# Reshaping a minibinder for an Acetobacter Mor domain protein

The starting design is a 92-residue minibinder with three helices. Its target is a Mor transcription activator domain-containing protein from Acetobacter, possibly just one domain of it.

Target sequence: MTISAPHTISWLVDAVGDDVALQFLESCAGQRLTVPMKADGSRLASLYGEDVARAICARHGGLHWFVPTCKSWRVAHYARMGMTVNEMAQRAGITFQGVHALLKSGGGRPPRERSVDPRQPDLF

Starting binder: MKLKKGKKLSDYEEERAEEIFLRRLDEALLEARKNPGDPKTVRRLIKKAESQFERFVELLKGSKSFERILEKAFDDFIDQLKELLREAKKNQ

The two are predicted to dock like this:
């Protein structure tokens, strides 16, 4: 079963793999980062590793970046690791009911019936 | 994703809205960075983003704490575009 990363983080997952990206998100999800222009010698590299910092700086260097929360993706991975619903809720920073909702909605993928209607102007 | 105006968002709906919104901001920043000497392009991206956010906020009124989180991300995004605009004007 493939756990698809959302577009906002798939570039990082491609660069460093699921486990490293998950660790980064557990530290930084929902935070606003000031991303340095260069990874080398950066605080970002010292905290999260050169590969993570390199990928982030290549994409967002010199910018502020709101790190996506990726709750569905994280919950899907925690479930694959065999965590209980209570453990998943704790790790993802959501409620017990929120974990169930995310798992029912197809962890890492949206339900098809919630696809964007091209005639609805407000979101797209 | 179809959001109902004024209704509190589920955790799934918040995540989908976050993903879509942040992806659009990321794409706009990347486009602005490709055209650093062109203030007209950066101004257009700012105006487009402001219009999109105003419409997006109307859908989020039922989820005030989530709206507030995305508003901060949007404010940071606009500040970065305005900085790129200042740099583009210097290069004219």
């Amino acid at each position: 079963m493939t756990i698809s990363a959302p577009h906002t983080i798939s570039w990082l997952v491609d660069a460093v793999g699921d486990d490293v990206a998950l660790q980064f998100l557990e530290s930084c999800a929902g935070q606003r980062l000031t991303v340095p222009m260069k990874a080398d010698g950066s605080r970002l590299a010292s905290l999260y590793g050169e590969d993570v910092a390199r990928a982030i700086c290549a994409r967002h260097g010199g910018l502020h970046w709101f790190v996506p929360t990726c709750k569905s993706w994280r919950v899907a991975h925690y479930a694959r690791m065999g965590m209980t619903v209570n453990e998943m809720a704790q790790r993802a920073g959501i409620t017990f009911q929120g974990v169930h909702a995310l798992l029912k909605s197809g962890g890492g993928r949206p339900p098809r019936e919630r696809s964007v209607d091209p005639r609805q102007p407000d979101l797209f | 994703m179809k959001l109902k105006k004024g209704k509190k968002l589920s955790d799934y709906e918040e995540e989908r809205a976050e993903e879509i919104f942040l992806r659009r901001l990321d794409e706009a920043l990347l486009e602005a960075r490709k055209n650093p000497g062109d203030p007209k392009t950066v101004r257009r991206l700012i105006k487009k983003a402001e219009s999109q956010f105003e419409r997006f906020v109307e859908l989020l009124k039922g989820s005030k704490s989530f709206e507030r989180i995305l508003e901060k991300a949007f404010d940071d995004f606009i500040d970065q575009l305005k900085e790129l605009l200042r740099e583009a004007k210097k290069n004219q």

The binder's first helix runs along the target, setting Leu22 against target Phe66 and Pro68 and hydrogen bonding through Glu18 to target Thr69. The third helix meets the target strands that carry Arg32, Leu63, His64 and Phe66, while the second helps cradle Leu123 in the target's tail.

Nothing here is measured in a lab: structures and binding effects alike are computed predictions. A script picks the swaps, and each mutant is built from and compared with the best design so far, the incumbent.

## 1. What does L22K do in the first helix?

Result: Predicted affinity falls, and the starting design stays.

Binder Leu22 lies against target Phe66 and Pro68, whereas the lysine mutant cannot be placed reliably. A charged amine is probably a poor partner for those nonpolar rings, which cannot replace the water it would shed.

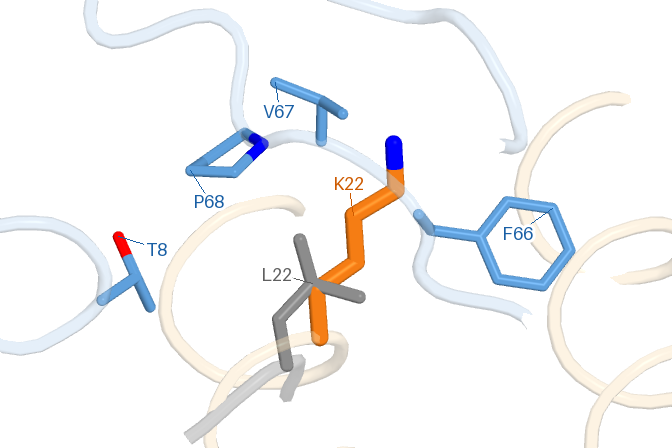
L22K beside target Phe66 and Pro68, with the old side chain in gray, the new one in orange and target residues in blue. Throughout, dashed lines are the polar contacts of just the one model drawn; only those that persist from model to model count as bonds in the text.

## 2. How does E15Q fare in the same helix?

Result: The swap is predicted to improve binding, and this mutant becomes the incumbent.

Binder Glu15 rests on target Lys71 and Ser72, hydrogen bonding to the latter. Gln15 instead bonds to target Thr69 and the Lys71 backbone, and touches Lys71 and Leu102. The binder shifts, and its Ile20 leaves target Phe124. An amide can donate hydrogen bonds as well as accept them, which may suit this site better than a carboxylate.

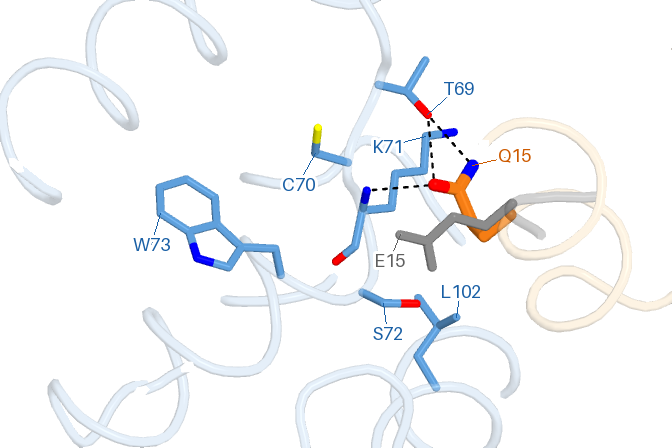
E15Q among target Thr69, Lys71, Ser72 and Leu102.

## 3. What happens when R33E reverses a charge?

Result: Predicted affinity falls sharply, so the swap is dropped.

Binder Arg33, late in the first helix, touches target Leu63 in the starting design but has no steady partner in the incumbent. With Glu33, the model finds no convincing arrangement of the complex. The contacts do not explain so large a loss.

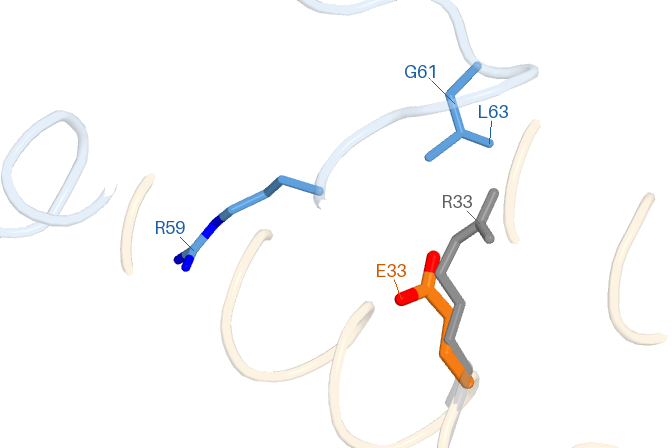
R33E laid onto the earlier design's pose, near target Arg59, Gly61 and Leu63.

## 4. What comes of an acid at position 22, L22E?

Result: The swap is predicted to be very harmful, and the incumbent stands.

Binder Leu22 now nestles against target Thr8, Phe66 and Pro68, and the glutamate mutant has no dependable placement. Both charges have fared poorly here, suggesting that the trouble is burying a charge of either sign.

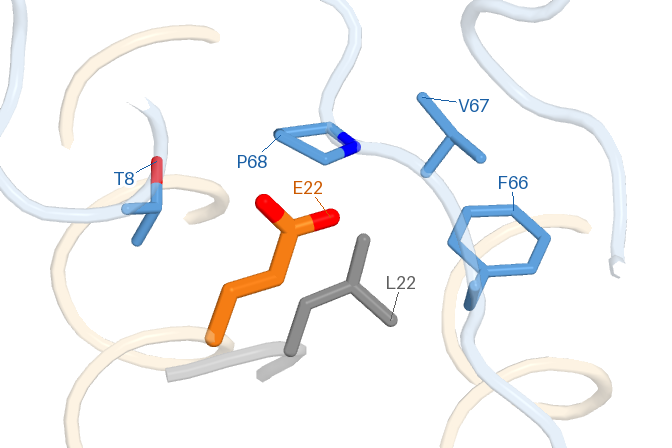
L22E next to target Thr8, Phe66 and Pro68.

## 5. How do E18D and L22I work together?

Result: The pair is predicted to destabilize the complex severely, and neither swap is kept.

In the incumbent, Glu18 bonds to the side chain and backbone of target Thr69, while binder Leu22 covers the neighboring patch. How the mutant sits is uncertain. Aspartate has less reach and isoleucine branches closer to the backbone, so either could spoil the fit.

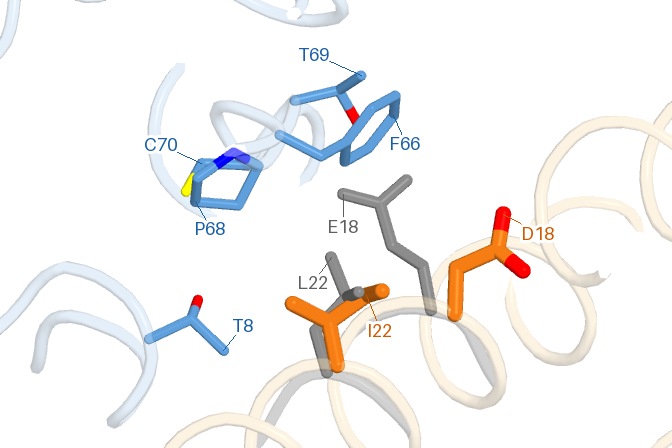
L22I and E18D laid onto the earlier design's pose, with target Thr8, Phe66, Pro68 and Thr69.

## 6. What follows from S10N with D76N?

Result: Predicted affinity rises substantially, and both swaps join E15Q in the incumbent.

On the binder's third helix, Asp76 forms a salt bridge with target Arg32. Asn76 holds that arginine by a hydrogen bond, adds a bond to the target's His64 backbone and lies against His64 and Phe66. Binder Ser10, in a loop, has no regular contact, and Asn10 only grazes target Ala101.

As the pose adjusts, binder Asp11, Ile69 and Lys72 pick up target Leu102, Thr69 and Phe66, respectively. An amide seems well matched to the target strand's backbone, though neither swap is tested alone.

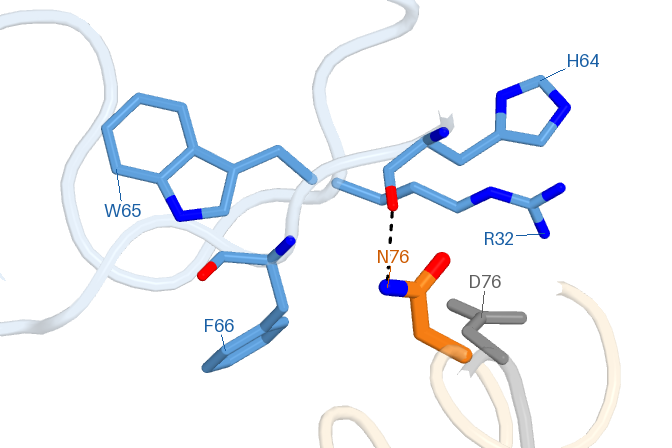
D76N with target Arg32, His64, Trp65 and Phe66.

## 7. What if Q15W is paired with N76S?

Result: This mutant is predicted to impair binding badly and is set aside.

Binder Gln15 bonds to target Thr69 and the backbone of Lys71 and Ser72, while binder Asn76 bonds to target Arg32 and His64. The mutant yields no trustworthy pose. Tryptophan may be too bulky for one site, or serine too short for the other.

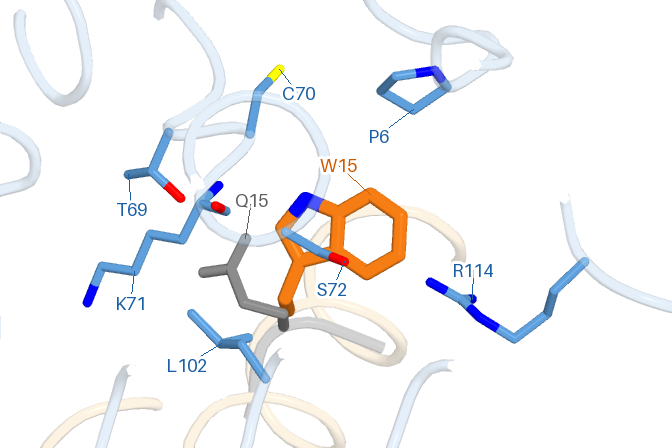
Q15W near target Thr69, Lys71, Ser72 and Leu102.

## 8. Where do Y12H and E18D lead?

Result: Predicted affinity drops steeply, leaving the incumbent in place.

Early in the binder's first helix, Tyr12 leans on target Leu102, Ser105 and Gly106. Histidine offers a smaller, more polar ring, and aspartate could strain the link between binder position 18 and target Thr69. Without a reliable structure for the mutant, both explanations are tentative.

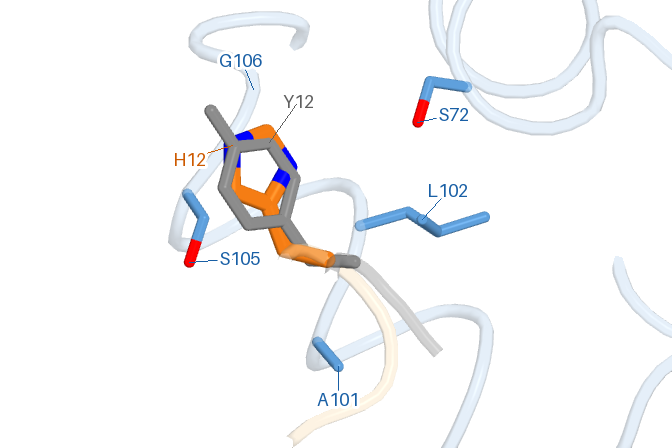
Y12H laid onto the earlier design's pose, beside target Leu102, Ser105 and Gly106.

## 9. What does a longer acid, D26E, change?

Result: The swap is predicted to be strongly harmful, so Asp26 stays.

From the binder's first helix, Asp26 just brushes target Thr8, Arg59 and His60. Glu26 makes a salt bridge with that arginine, but the binder moves and its Ile69 loses target Thr69. The new ion pair may come at the expense of the wider fit.

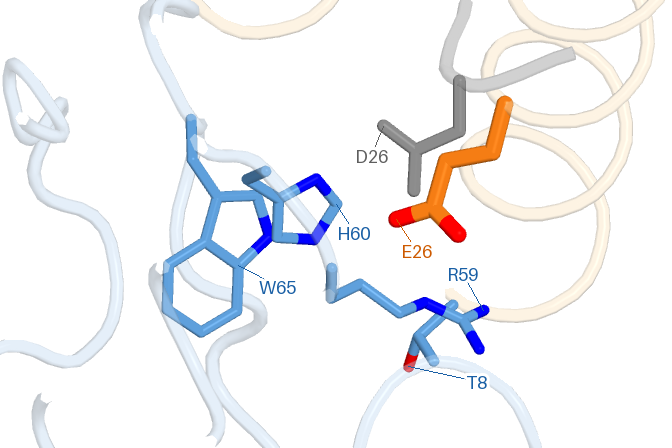
D26E with target Thr8, Arg59, His60 and Trp65.

## 10. How does Q15W behave alongside N76E?

Result: The combination is predicted to destabilize the complex greatly, and it is discarded.

Again the binder gives up the amides that bond around target Thr69 and His64, and again no clear pose emerges. Tryptophan is common to this mutant and mutant 7, but so is the loss of binder Asn76, so the blame cannot be assigned.

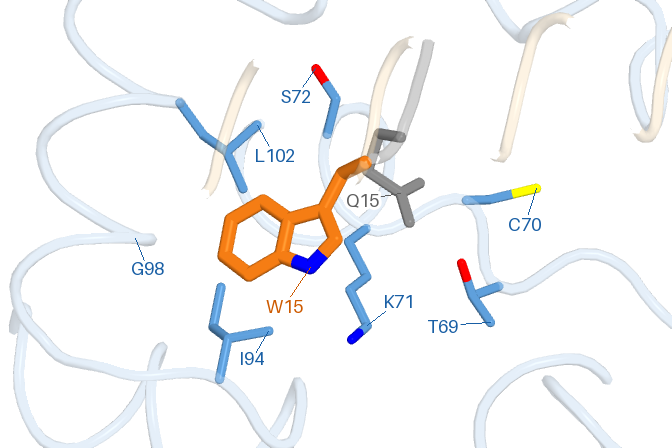
Q15W amid target Thr69, Lys71, Ile94, Gly98 and Leu102.

## 11. What is the effect of E27K plus Q80N?

Result: The pair is predicted to be helpful, and both swaps enter the incumbent.

Position 27, in the binder's first helix, makes no lasting contact before or after. On its third helix, Asn80 does what Gln80 does, resting on target Leu63 and His64 and bonding to the His64 backbone.

The visible change is a shift that brings binder Leu25, Ala28 and Ala49 onto target Phe124. The shorter amide, the charge reversal or both might encourage this seating.

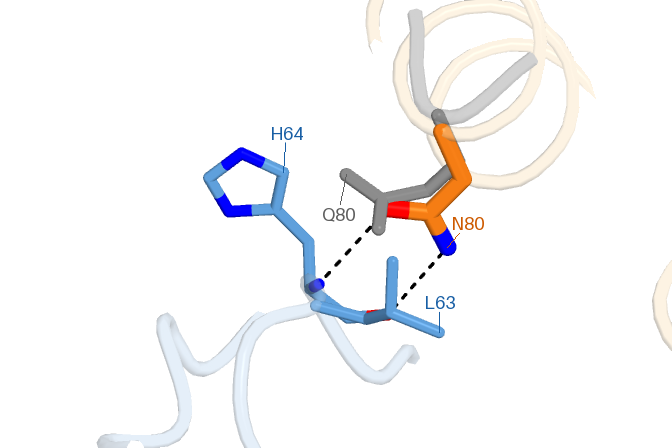
Q80N by target Leu63 and His64, with the old binder laid onto the new pose.

## 12. What does A73Y do in the third helix?

Result: A large fall in predicted affinity keeps Ala73 in the design.

Both alanine and tyrosine touch target Phe66, but the mutant sits differently. Binder Asp26 gains a salt bridge to target Arg59, and binder Arg33 a bond to the target's Gly61 backbone. Meanwhile binder Glu18, Leu22 and Leu25 lose their packing against target Thr69, Phe66 and Phe124, respectively. The big ring probably wedges a close fit apart.

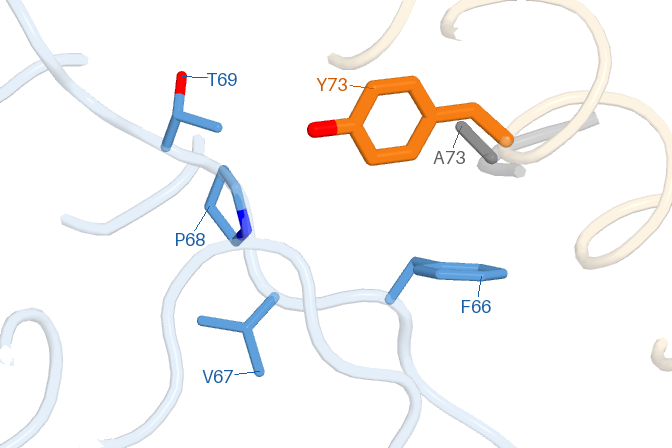
A73Y alongside target Phe66, Val67, Pro68 and Thr69.

## 13. How about the hydrophobic swaps L22F and I69M?

Result: Together they are predicted to impair binding severely, and neither carries forward.

Binder Phe22 keeps target Phe66 but trades leucine's other partners, Thr8 and Pro68, for Arg32 and His64. On the binder's third helix, Ile69 covers target Phe66 and Thr69, whereas Met69 merely skims Arg32.

In the shifted pose, binder Arg33 bonds to the target's Gly61 backbone, but binder Asp11 and Asn76 lose target Leu102 and Trp65, respectively. Shape seems to matter here as well as hydrophobicity.

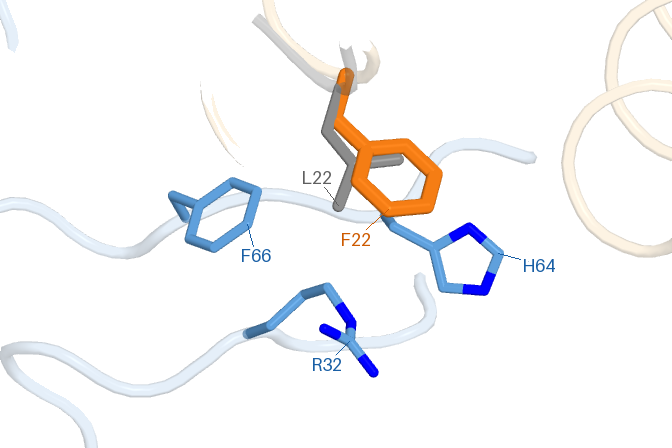
L22F near target Arg32, His64 and Phe66, with the old binder laid onto the new pose.

## 14. What happens with E18D and A28G?

Result: Predicted affinity falls a long way, and the incumbent holds.

Binder Asp18 still hydrogen bonds to target Thr69, but lacks glutamate's backbone bond and packing there. Binder Gly28 hardly reaches target Phe124, on which alanine sits. Binder Gln15 also loses its bond to target Thr69, and binder Asp11 and Leu25 leave target Leu102 and Phe124, respectively.

Every mutant containing E18D has fared poorly, though always with a second swap. Here glycine could also loosen the first helix.

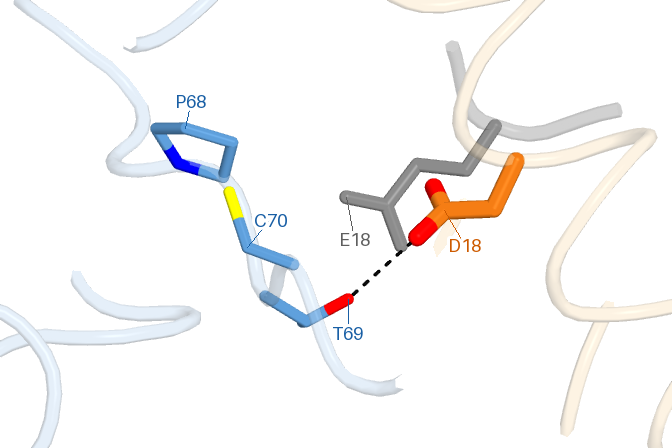
E18D beside target Pro68, Thr69 and Cys70.

## 15. How does R55K play out in the second helix?

Result: The swap is predicted to be harmless but brings no clear gain, so it is not adopted.

Binder Arg55 has only glancing contact with target Pro121 and Asp122, while Lys55 settles against the proline. Either long, positive side chain appears adequate at this edge.

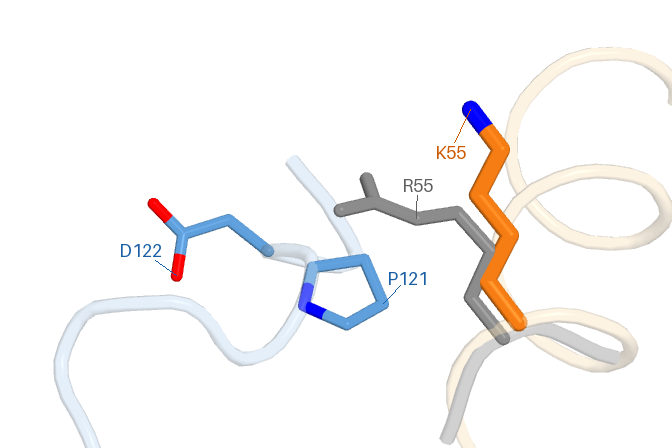
R55K next to target Pro121 and Asp122.

## 16. What does K48W do in that same helix?

Result: Predicted affinity is essentially unchanged, and the incumbent keeps Lys48.

Binder Lys48 lies against target Phe124, but Trp48 finds no steady partner. Binder Arg24, Leu25 and Ala28 lose that phenylalanine too. The lack of a penalty suggests that these contacts count for little, and cautions against crediting them for mutant 11.

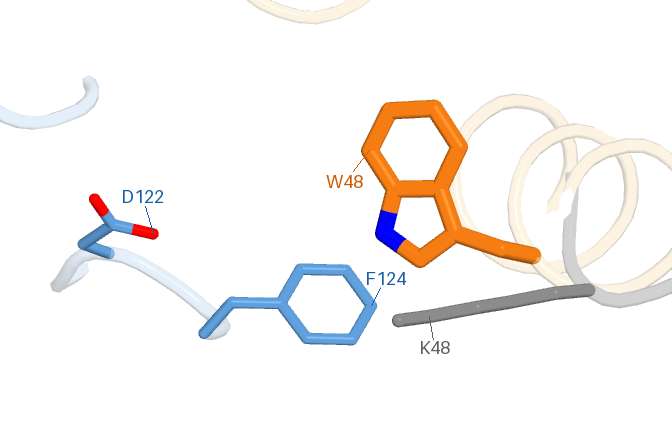
K48W near target Asp122 and Phe124.

## The resulting design

The best design overall is mutant 11, carrying S10N, E15Q, E27K, D76N and Q80N. It is predicted to bind far better than the start, and its interface is modelled with confidence.

Final binder: MKLKKGKKLNDYEEQRAEEIFLRRLDKALLEARKNPGDPKTVRRLIKKAESQFERFVELLKGSKSFERILEKAFDNFIDNLKELLREAKKNQ

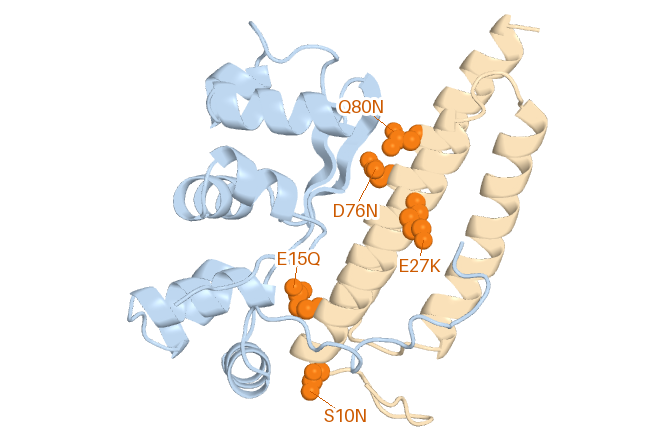
The whole final complex, with the target in pale blue, the binder in pale orange and side chains that differ from the start as orange spheres.

## What this target wants from a binder

The predictions favor a snug, nonpolar center around target Phe66 and Pro68, with leucine at binder position 22 and a small alanine at 73. Binder Ile69 completes the patch, although it is never varied alone.

Around that center, they favor hydrogen bonds that reach the target's backbone. Glutamine at binder position 15, facing target Thr69, Lys71 and Ser72, is the one gain traced to a single swap. Paired swaps support glutamate at 18 for target Thr69, and asparagines at 76 and 80 for the strand around target His64. Binder positions 48 and 55, facing the target's tail, look more forgiving.

The predictions argue against a charge at binder position 22, a bulky ring at 73 and glutamate at 26 or 33. With less certainty, they also disfavor shortening Glu18 or replacing the amides at 15 and 76. A new salt bridge at the rim appears to be a poor trade if it disturbs the central fit.